# Mutating a nanobody against a DUF4136 domain-containing protein

The target is a DUF4136 domain-containing protein from Bacteroidota.

Target sequence: MRQTLLILTFILTSFMSFGQTQHLEPAKDFKQYEGDLKEYYDNVFPLLYKDYSDKPIARYTSMPSFSNEYSFSIEKIEGKNFVVSNRMSENFWYAKKRKKVKVITSKTELTNDLYLKIVDLFKLLEEQTKKPEKNITGFDGVTYYFATTDKNGQIKIGETWSPDDNSLLDRLVKICDNVYSLGNRNNVSQTDILRDIENLLNDLKK

Starting nanobody, numbered sequentially along the chain: QVQLQESGGGLVQAGGSLRLSCAASGSIIIYGAVGWYRQAPGKQREFVAISSSRGIDYAGSVKGRFTISRDNAKNTVYLQMNSLEPEDTAVYYCNVSKPPFEYWGQGTQVTVSA

Predicted structure:
Amino acid sequence: MRQTLLILTFILTSFMSFGQTQHLEPAKDFKQYEGDLKEYYDNVFPLLYKDYSDKPIARYTSMPSFSNEYSFSIEKIEGKNFVVSNRMSENFWYAKKRKKVKVITSKTELTNDLYLKIVDLFKLLEEQTKKPEKNITGFDGVTYYFATTDKNGQIKIGETWSPDDNSLLDRLVKICDNVYSLGNRNNVSQTDILRDIENLLNDLKK
Amino acid sequence: QVQLQESGGGLVQAGGSLRLSCAASGSIIIYGAVGWYRQAPGKQREFVAISSSRGIDYAGSVKGRFTISRDNAKNTVYLQMNSLEPEDTAVYYCNVSKPPFEYWGQGTQVTVSA
């Protein structure tokens, strides 16, 4: 079967935690984890989501294997739209004293145009989230989560693991890292982010 | 794919000892939290012992009797079980975790007769 030739190529990439899909997967139900992994998620998320709404408009979480976890959330504060960015003071999984880990929070007001496009992006990502086609394994990479609240008030969370360079999901992560950096008050252009979102939205709809 | 294989279970008299082993394929044990869990018939799986970057911890019911250790060079985790009691009878599972991944072995039966 000619699938064997294509499988040989993909098998090489699968052993390197290759992500074949250009869509998010539904996040695993964190309640089904046991032991130390459950303890990690039960304790890290309340810190990462400090001062965030419990009904996310658009929430991005980056959980690197060996470096500090960080996130942003789009929040309405006193009638204005902000990106709020949180980062851990050290990697929480490896921290010897988790009670000493701190969260550093900052925020930046968004233009209305950028706000609306971030909302559009996270809505489309939720609509395109599909069950995984293949199991992946690894221990050196980054897990990403993308959350929004649907029309029924249900929180929907998509995930991906270390997307391939220049894939659609890699572009998504780079855009979200720039939005995080904007909320972290780094010098990042809202106009450039807006353009990148518009381009990604067009490519996702193809 | 990480695979975990437990061994060392069996039948033992109360007061006796057993040593369980869990061999892992790949290097996950070096970077992960490694632990032992057990499930008695009709009960939920329960924590026994863990070795992680934060140190070693034990369930209260086994503290002082059981010792977890690991050999990173052999990718193997051990559970030394001393002073065994009939209530230690269970299937013992090895667990290795590193976010977002969690791996379980197939289990090894330990039966402690009165």

All structures and binding effects here are computational predictions, with no experimental measurements behind them.

## Round 1: Y31D

With Y31D in CDR1, predicted affinity falls. The binder's Tyr31 rests against target Phe66 and Phe139 and makes a backbone hydrogen bond to target Tyr94. Aspartate leaves both phenylalanines, contacting target Trp93 and Tyr94 instead. The nanobody also shifts, breaking the salt bridge from its framework Arg45 to target Glu34.

A small, charged side chain is probably a poor partner for this aromatic patch. The starting design remains the reference, the best design so far and the basis for the next round.

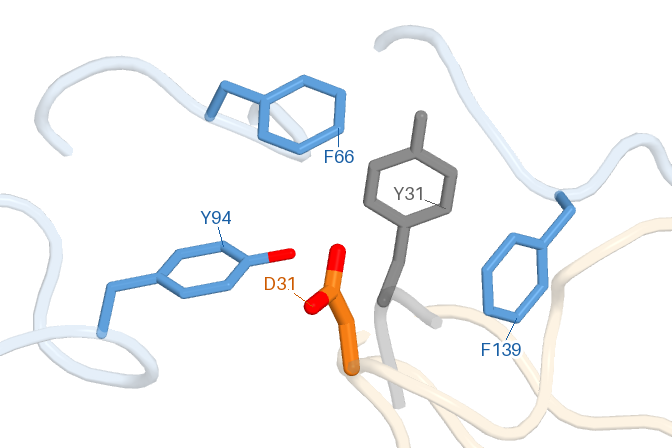
Y31D near target Phe66, Tyr94 and Phe139, with the old side chain in gray, the new one in orange and target residues in blue. These views use one predicted model apiece and draw its polar contacts as dashes; only those that persist from model to model count as bonds in the text.

## Round 2: S53A+F101R

S53A in CDR2 and F101R in CDR3 together come out ahead in the prediction. Binder position 53 touches target Tyr94 as either serine or alanine. More changes at 101, where phenylalanine lies against target Ile136, Thr137, Gly138 and Trp161. Arginine gives up Trp161 but hydrogen bonds to the backbone of Ile136 and Gly138.

Arginine's long reach and hydrogen bond donors suit a loop's backbone carbonyls, which may outweigh some contacts lost elsewhere in CDR3. Neither mutation is tested alone, so the credit goes to the pair, and both enter the reference.

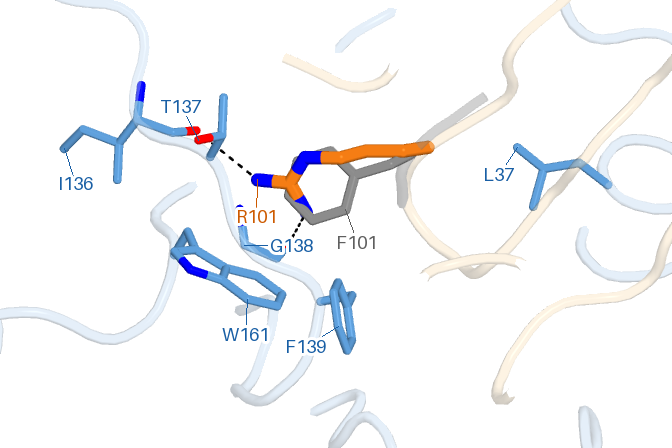
F101R beside the target's Ile136 to Phe139 loop, Leu37 and Trp161.

## Round 3: A53Q+K98N+E102V

Predicted affinity falls sharply when A53Q is combined with K98N+E102V in CDR3. The binder's Gln53 still touches target Tyr94. Its Lys98 had reached along target Ser65, Phe66 and Tyr94, whereas the shorter asparagine bonds to Tyr94 and the Phe139 backbone. Binder Val102 stays against target Tyr33 but lacks glutamate's hydrogen bond to the target's Glu34 backbone.

The nanobody moves and loses its Arg45 salt bridge as well. Removing polar anchors from CDR3 is a plausible cause, though no single mutation can be blamed. The reference is unchanged.

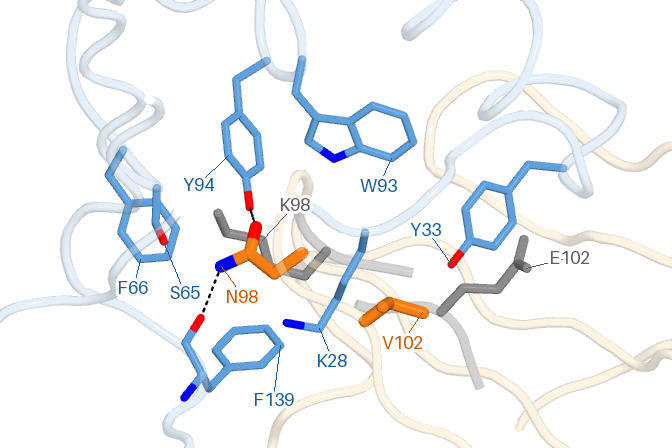
K98N+E102V among target residues including Tyr33, Ser65, Phe66, Tyr94 and Phe139.

## Round 4: Y31L+A53L+E102G

Y31L+A53L+E102G, one mutation in each CDR, is predicted to be very harmful. Binder Leu31 keeps the backbone bond to target Tyr94 but loses Phe66 and Phe139. Binder Gly102 lets go of target Tyr33 and Glu34 and only grazes Leu37.

There are gains, including a backbone bond from binder Leu53 to target Lys96 and a salt bridge from binder Lys98 to target Asp140. They apparently cannot offset the lost packing, and glycine may also loosen CDR3. None of these mutations is kept.

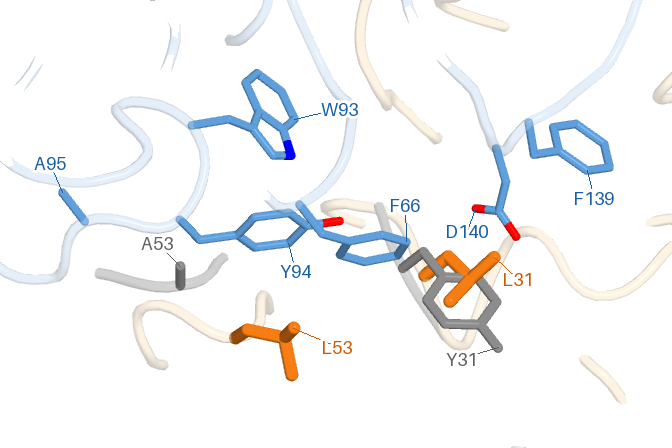
Y31L+A53L with target Phe66, Trp93, Tyr94, Phe139 and Asp140.

## Round 5: R54P+R101Q

R54P in CDR2 with R101Q in CDR3 comes out far behind in the prediction. In the reference, binder Arg54 forms a salt bridge with target Asp36 and hydrogen bonds to the backbone of target Trp93 and Ala95, while binder Arg101 holds the target's Ile136 to Gly138 stretch.

The variant cannot be placed reliably on the target, so its contacts are unknown. Proline has neither arginine's charge nor its donors, and glutamine is shorter and neutral, so both attachments may suffer. The reference keeps its arginines.

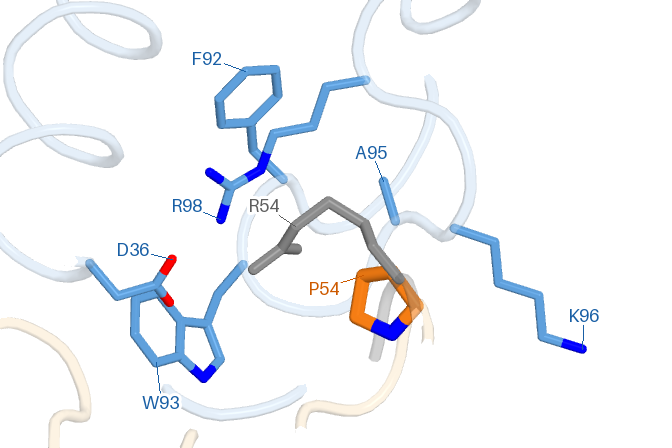
R54P, with the variant laid onto the earlier design's pose, near target Asp36, Trp93, Ala95, Lys96 and Arg98.

## Round 6: I50Y+R101T

Pairing I50Y in CDR2 with R101T makes predicted affinity fall steeply. The binder's Ile50 normally sits against target Asp36, where a tyrosine ring might be too bulky. Threonine at 101 is probably too short to reproduce arginine's bonds to the target loop.

Both ideas are tentative, because this variant also has no trustworthy bound arrangement. The pair is discarded.

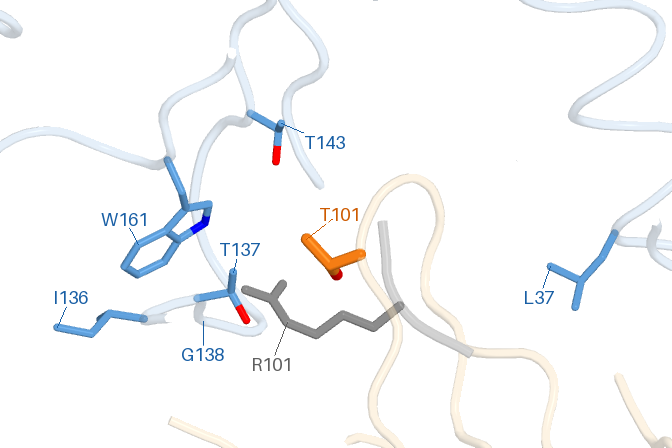
R101T with target Ile136, Thr137, Gly138 and Trp161.

## Round 7: Y31N+I50T+S97D

Y31N+I50T+S97D, spread across the three CDRs, leaves predicted affinity about the same. Binder Asn31 leaves the target's phenylalanines for Trp93 and Tyr94, and binder Thr50 only brushes target Glu34 and Gly35. The nanobody shifts and its Arg45 salt bridge breaks.

Meanwhile, binder position 97 trades serine's contact with target Trp93 for a salt bridge to Lys28, a hydrogen bond to Tyr41 and contact with Leu37. These gains may balance the losses, but the tie leaves the reference in place.

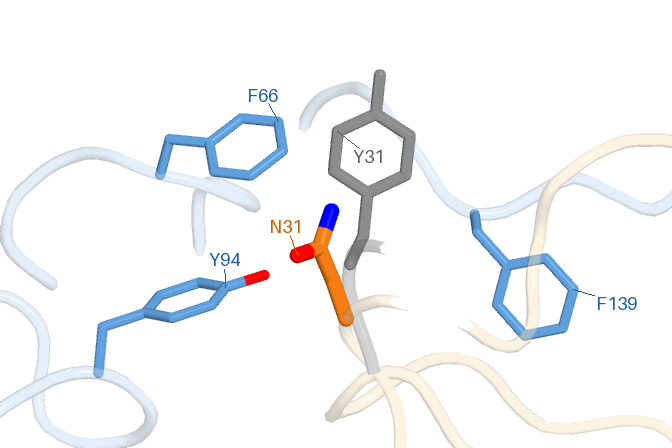
Y31N beside target Phe66, Tyr94 and Phe139.

## Round 8: P100Y

On its own, P100Y in CDR3 is predicted to be strongly harmful. The binder's Pro100 nestles against target Trp161 and makes a backbone hydrogen bond to target Tyr33. Tyrosine exchanges these for contacts with target Tyr40, Tyr41, Met63, Pro64 and Thr143, including new hydrogen bonds.

That looks attractive locally, but elsewhere binder Tyr31 loses target Phe139, binder Ala33 loses target Trp93, and binder Lys98 loses its bond to target Ser65. Compact, rigid proline probably holds a loop shape that lets the rest of the nanobody fit. It stays in the reference.

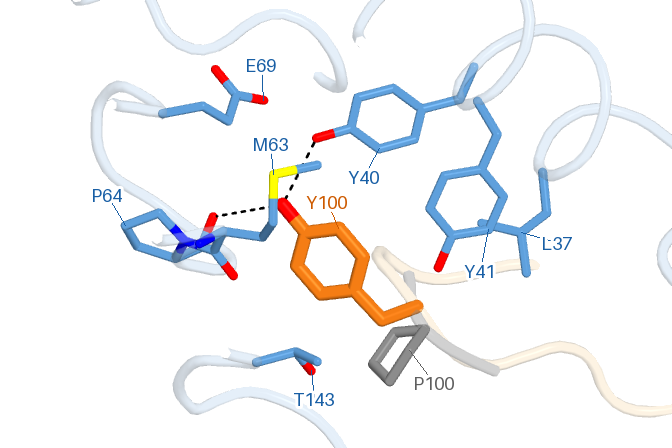
P100Y among target Tyr40, Tyr41, Met63, Pro64 and Thr143.

## Round 9: K98E+R101Y

The CDR3 pair K98E+R101Y lands far behind the reference in the prediction. Binder Glu98 hydrogen bonds to target Tyr94 but gives up lysine's contacts with Ser65 and Phe66. Binder Tyr101 only skims the target, without arginine's bonds to the loop backbone. The nanobody's Arg45 salt bridge disappears too.

Both mutations remove a long, positively charged donor, which probably suits the target's backbone here better than either replacement. Neither is carried forward.

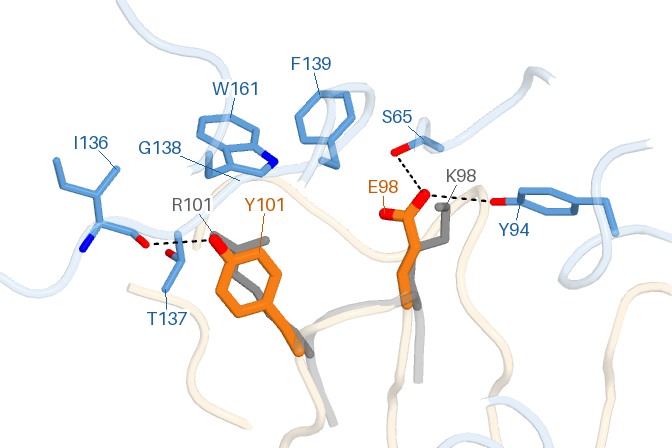
K98E+R101Y with target Ser65, Tyr94, the Ile136 to Phe139 loop and Trp161.

## Round 10: P100L

Predicted affinity falls a long way with P100L. The variant's position on the target is uncertain, so there is no telling what replaces proline's contacts with target Tyr33 and Trp161.

Leucine is hydrophobic, but like tyrosine it is larger than proline and lacks its backbone constraint. The two single mutations suggest that shape matters more here than added hydrophobic surface. The reference retains Pro100.

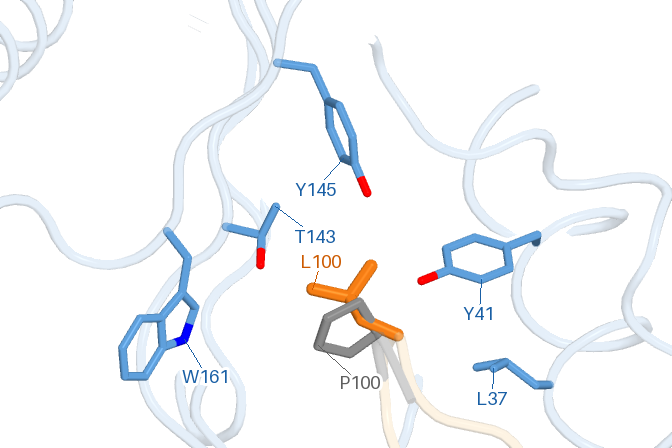
P100L near target Leu37, Tyr41, Thr143, Tyr145 and Trp161.

## Round 11: A33S

A33S in CDR1 is predicted to be helpful. The binder's Ala33 fits against target Asp36 and Trp93. Serine preserves that fit and adds a hydrogen bond to Asp36. Nearby, target Phe139 loses contact with binder Tyr31 and meets binder Val2.

The likely benefit is a hydroxyl that partners the carboxylate while taking up little extra room. A33S joins S53A+F101R in the reference.

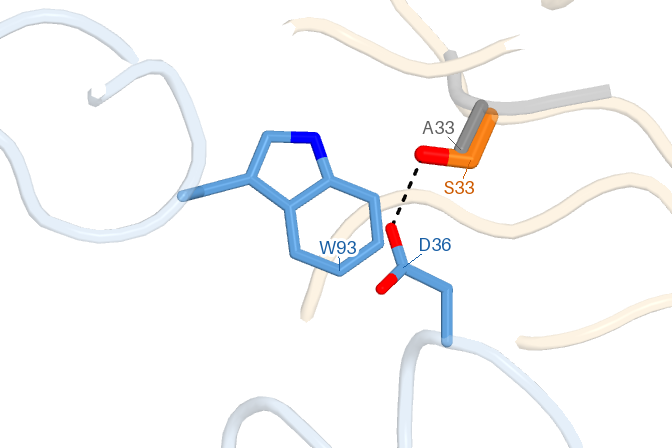
A33S beside target Asp36 and Trp93.

## Round 12: Y31I

Y31I is predicted to be harmless, with essentially no change in affinity. In the current reference, binder Tyr31 touches target Phe66 and makes its backbone bond to Tyr94. Isoleucine does both and also reaches target Phe139.

The position therefore seems not to require an aromatic ring, since a branched hydrophobic side chain can cover the same patch. The added contact brings no clear advantage, and the reference keeps tyrosine.

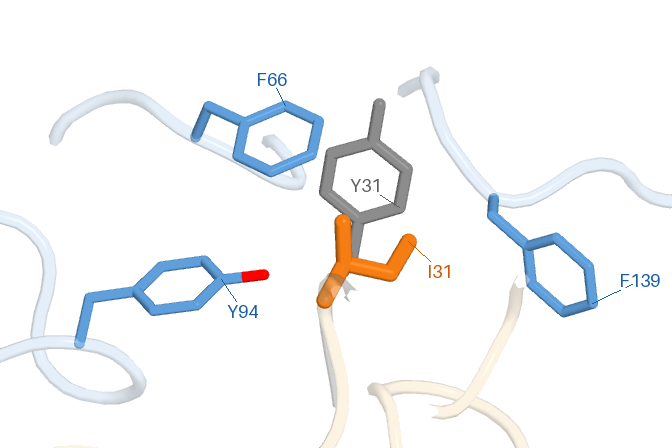
Y31I with target Phe66, Tyr94 and Phe139.

## Round 13: I30E+Y31I+G32A

With the consecutive CDR1 mutations I30E+Y31I+G32A, predicted affinity rises. Binder Ile31 again adds target Phe139 to the contacts tyrosine makes. Binder positions 30 and 32 have no consistent contact with the target before or after.

Since Y31I alone is neutral, the gain seems to need one or both neighbors, but the contacts do not explain it. Alanine could stiffen the loop, and glutamate could suit an exposed position better than isoleucine. All three mutations pass into the reference.

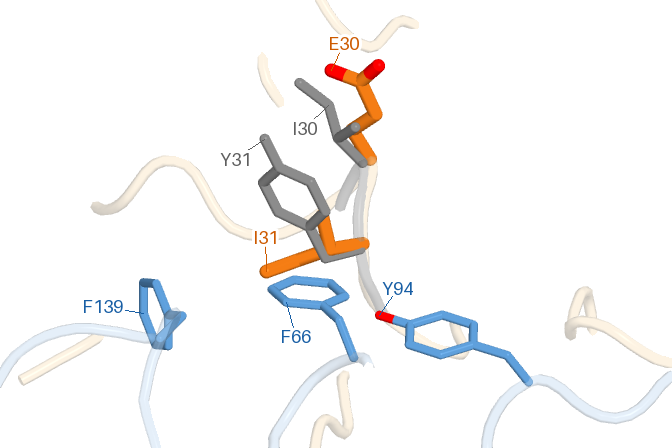
I30E+Y31I shown with target Phe66, Tyr94 and Phe139.

## Round 14: S33A+A53F+E102S

S33A+A53F+E102S comes out behind in the prediction. Returning binder position 33 to alanine removes the hydrogen bond to target Asp36. Binder Ser102 loses glutamate's hold on target Tyr33 and Glu34, leaving a faint contact with Leu37.

Binder Phe53 reaches target Trp93 as well as Tyr94, but the extra aromatic packing apparently does not make up the difference. The reference stands.

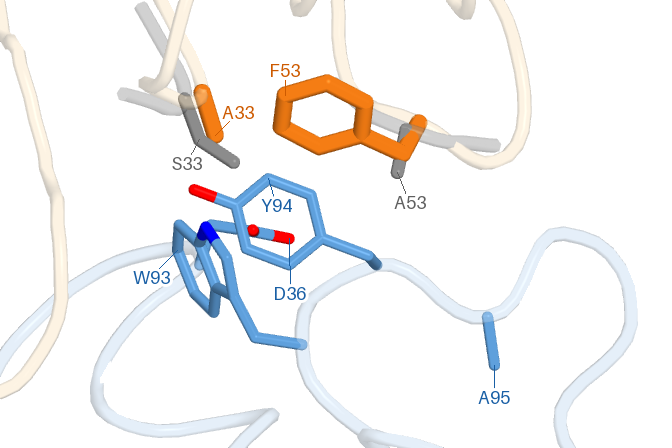
S33A+A53F near target Asp36, Trp93, Tyr94 and Ala95.

## Round 15: R54T+P100L

Combining R54T with P100L is predicted to be severely harmful. No dependable complex emerges, so only the old contacts can guide an explanation. Threonine cannot replace the salt bridge from binder Arg54 to target Asp36, and leucine removes the proline that sits against target Trp161.

P100L is already very damaging alone, so the cost of R54T cannot be judged separately. Neither mutation is kept.

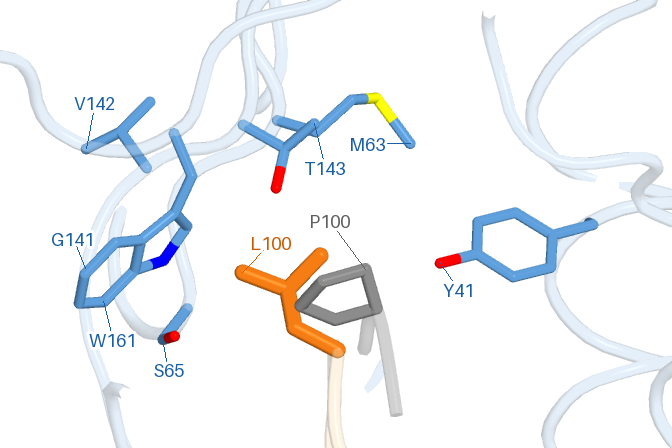
P100L with target Tyr41, Met63, Ser65, Thr143 and Trp161.

## The final design: I30E+Y31I+G32A+A33S+S53A+F101R

The best design is the reference from round 13. It comes out far ahead of the starting nanobody in the prediction, and its interface is modelled with confidence.

Final sequence: QVQLQESGGGLVQAGGSLRLSCAASGSIIEIASVGWYRQAPGKQREFVAISSARGIDYAGSVKGRFTISRDNAKNTVYLQMNSLEPEDTAVYYCNVSKPPREYWGQGTQVTVSA

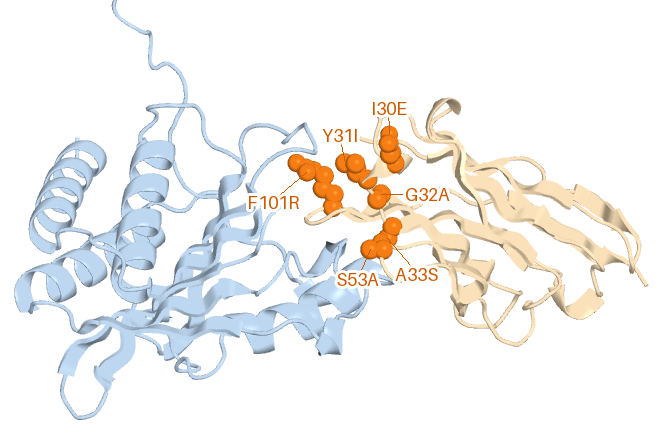
The whole final complex, with the target in pale blue, the binder in pale orange and side chains that differ from the start as orange spheres.

## What this target wants from a binder

Around the target's acidic Glu34 and Asp36, the predictions favor positive charges and hydrogen bond donors. The binder's Arg45 and Arg54 supply salt bridges, with its Trp104 and Ile50 packed alongside. A small hydroxyl at binder position 33 is the one gain traced to a single mutation.

Against target Phe66 and Phe139, the predictions favor hydrophobic packing from binder position 31, where tyrosine and isoleucine do about equally well. Isoleucine does better when flanked by Glu30 and Ala32. At binder position 53, alanine is enough to touch target Tyr94. Larger residues there appear only alongside other mutations, including the loss of Glu102, so their own effect is unknown.

In CDR3, the favored pattern is a rigid center with long polar side chains on either side. Binder Pro99 rests on target Leu37, Tyr40 and Trp93, and binder Pro100 on target Trp161. The binder's Lys98, Arg101 and Glu102 bond to the target backbone at Ser65, Gly138 and Glu34, respectively.

The predictions argue most directly against tyrosine or leucine at binder position 100 and aspartate at 31. Every combination that removes the binder's Arg54, Lys98, Arg101 or Glu102 also falls behind, although none of those losses is tested alone. Overall, they favor keeping these anchors and making small refinements around them.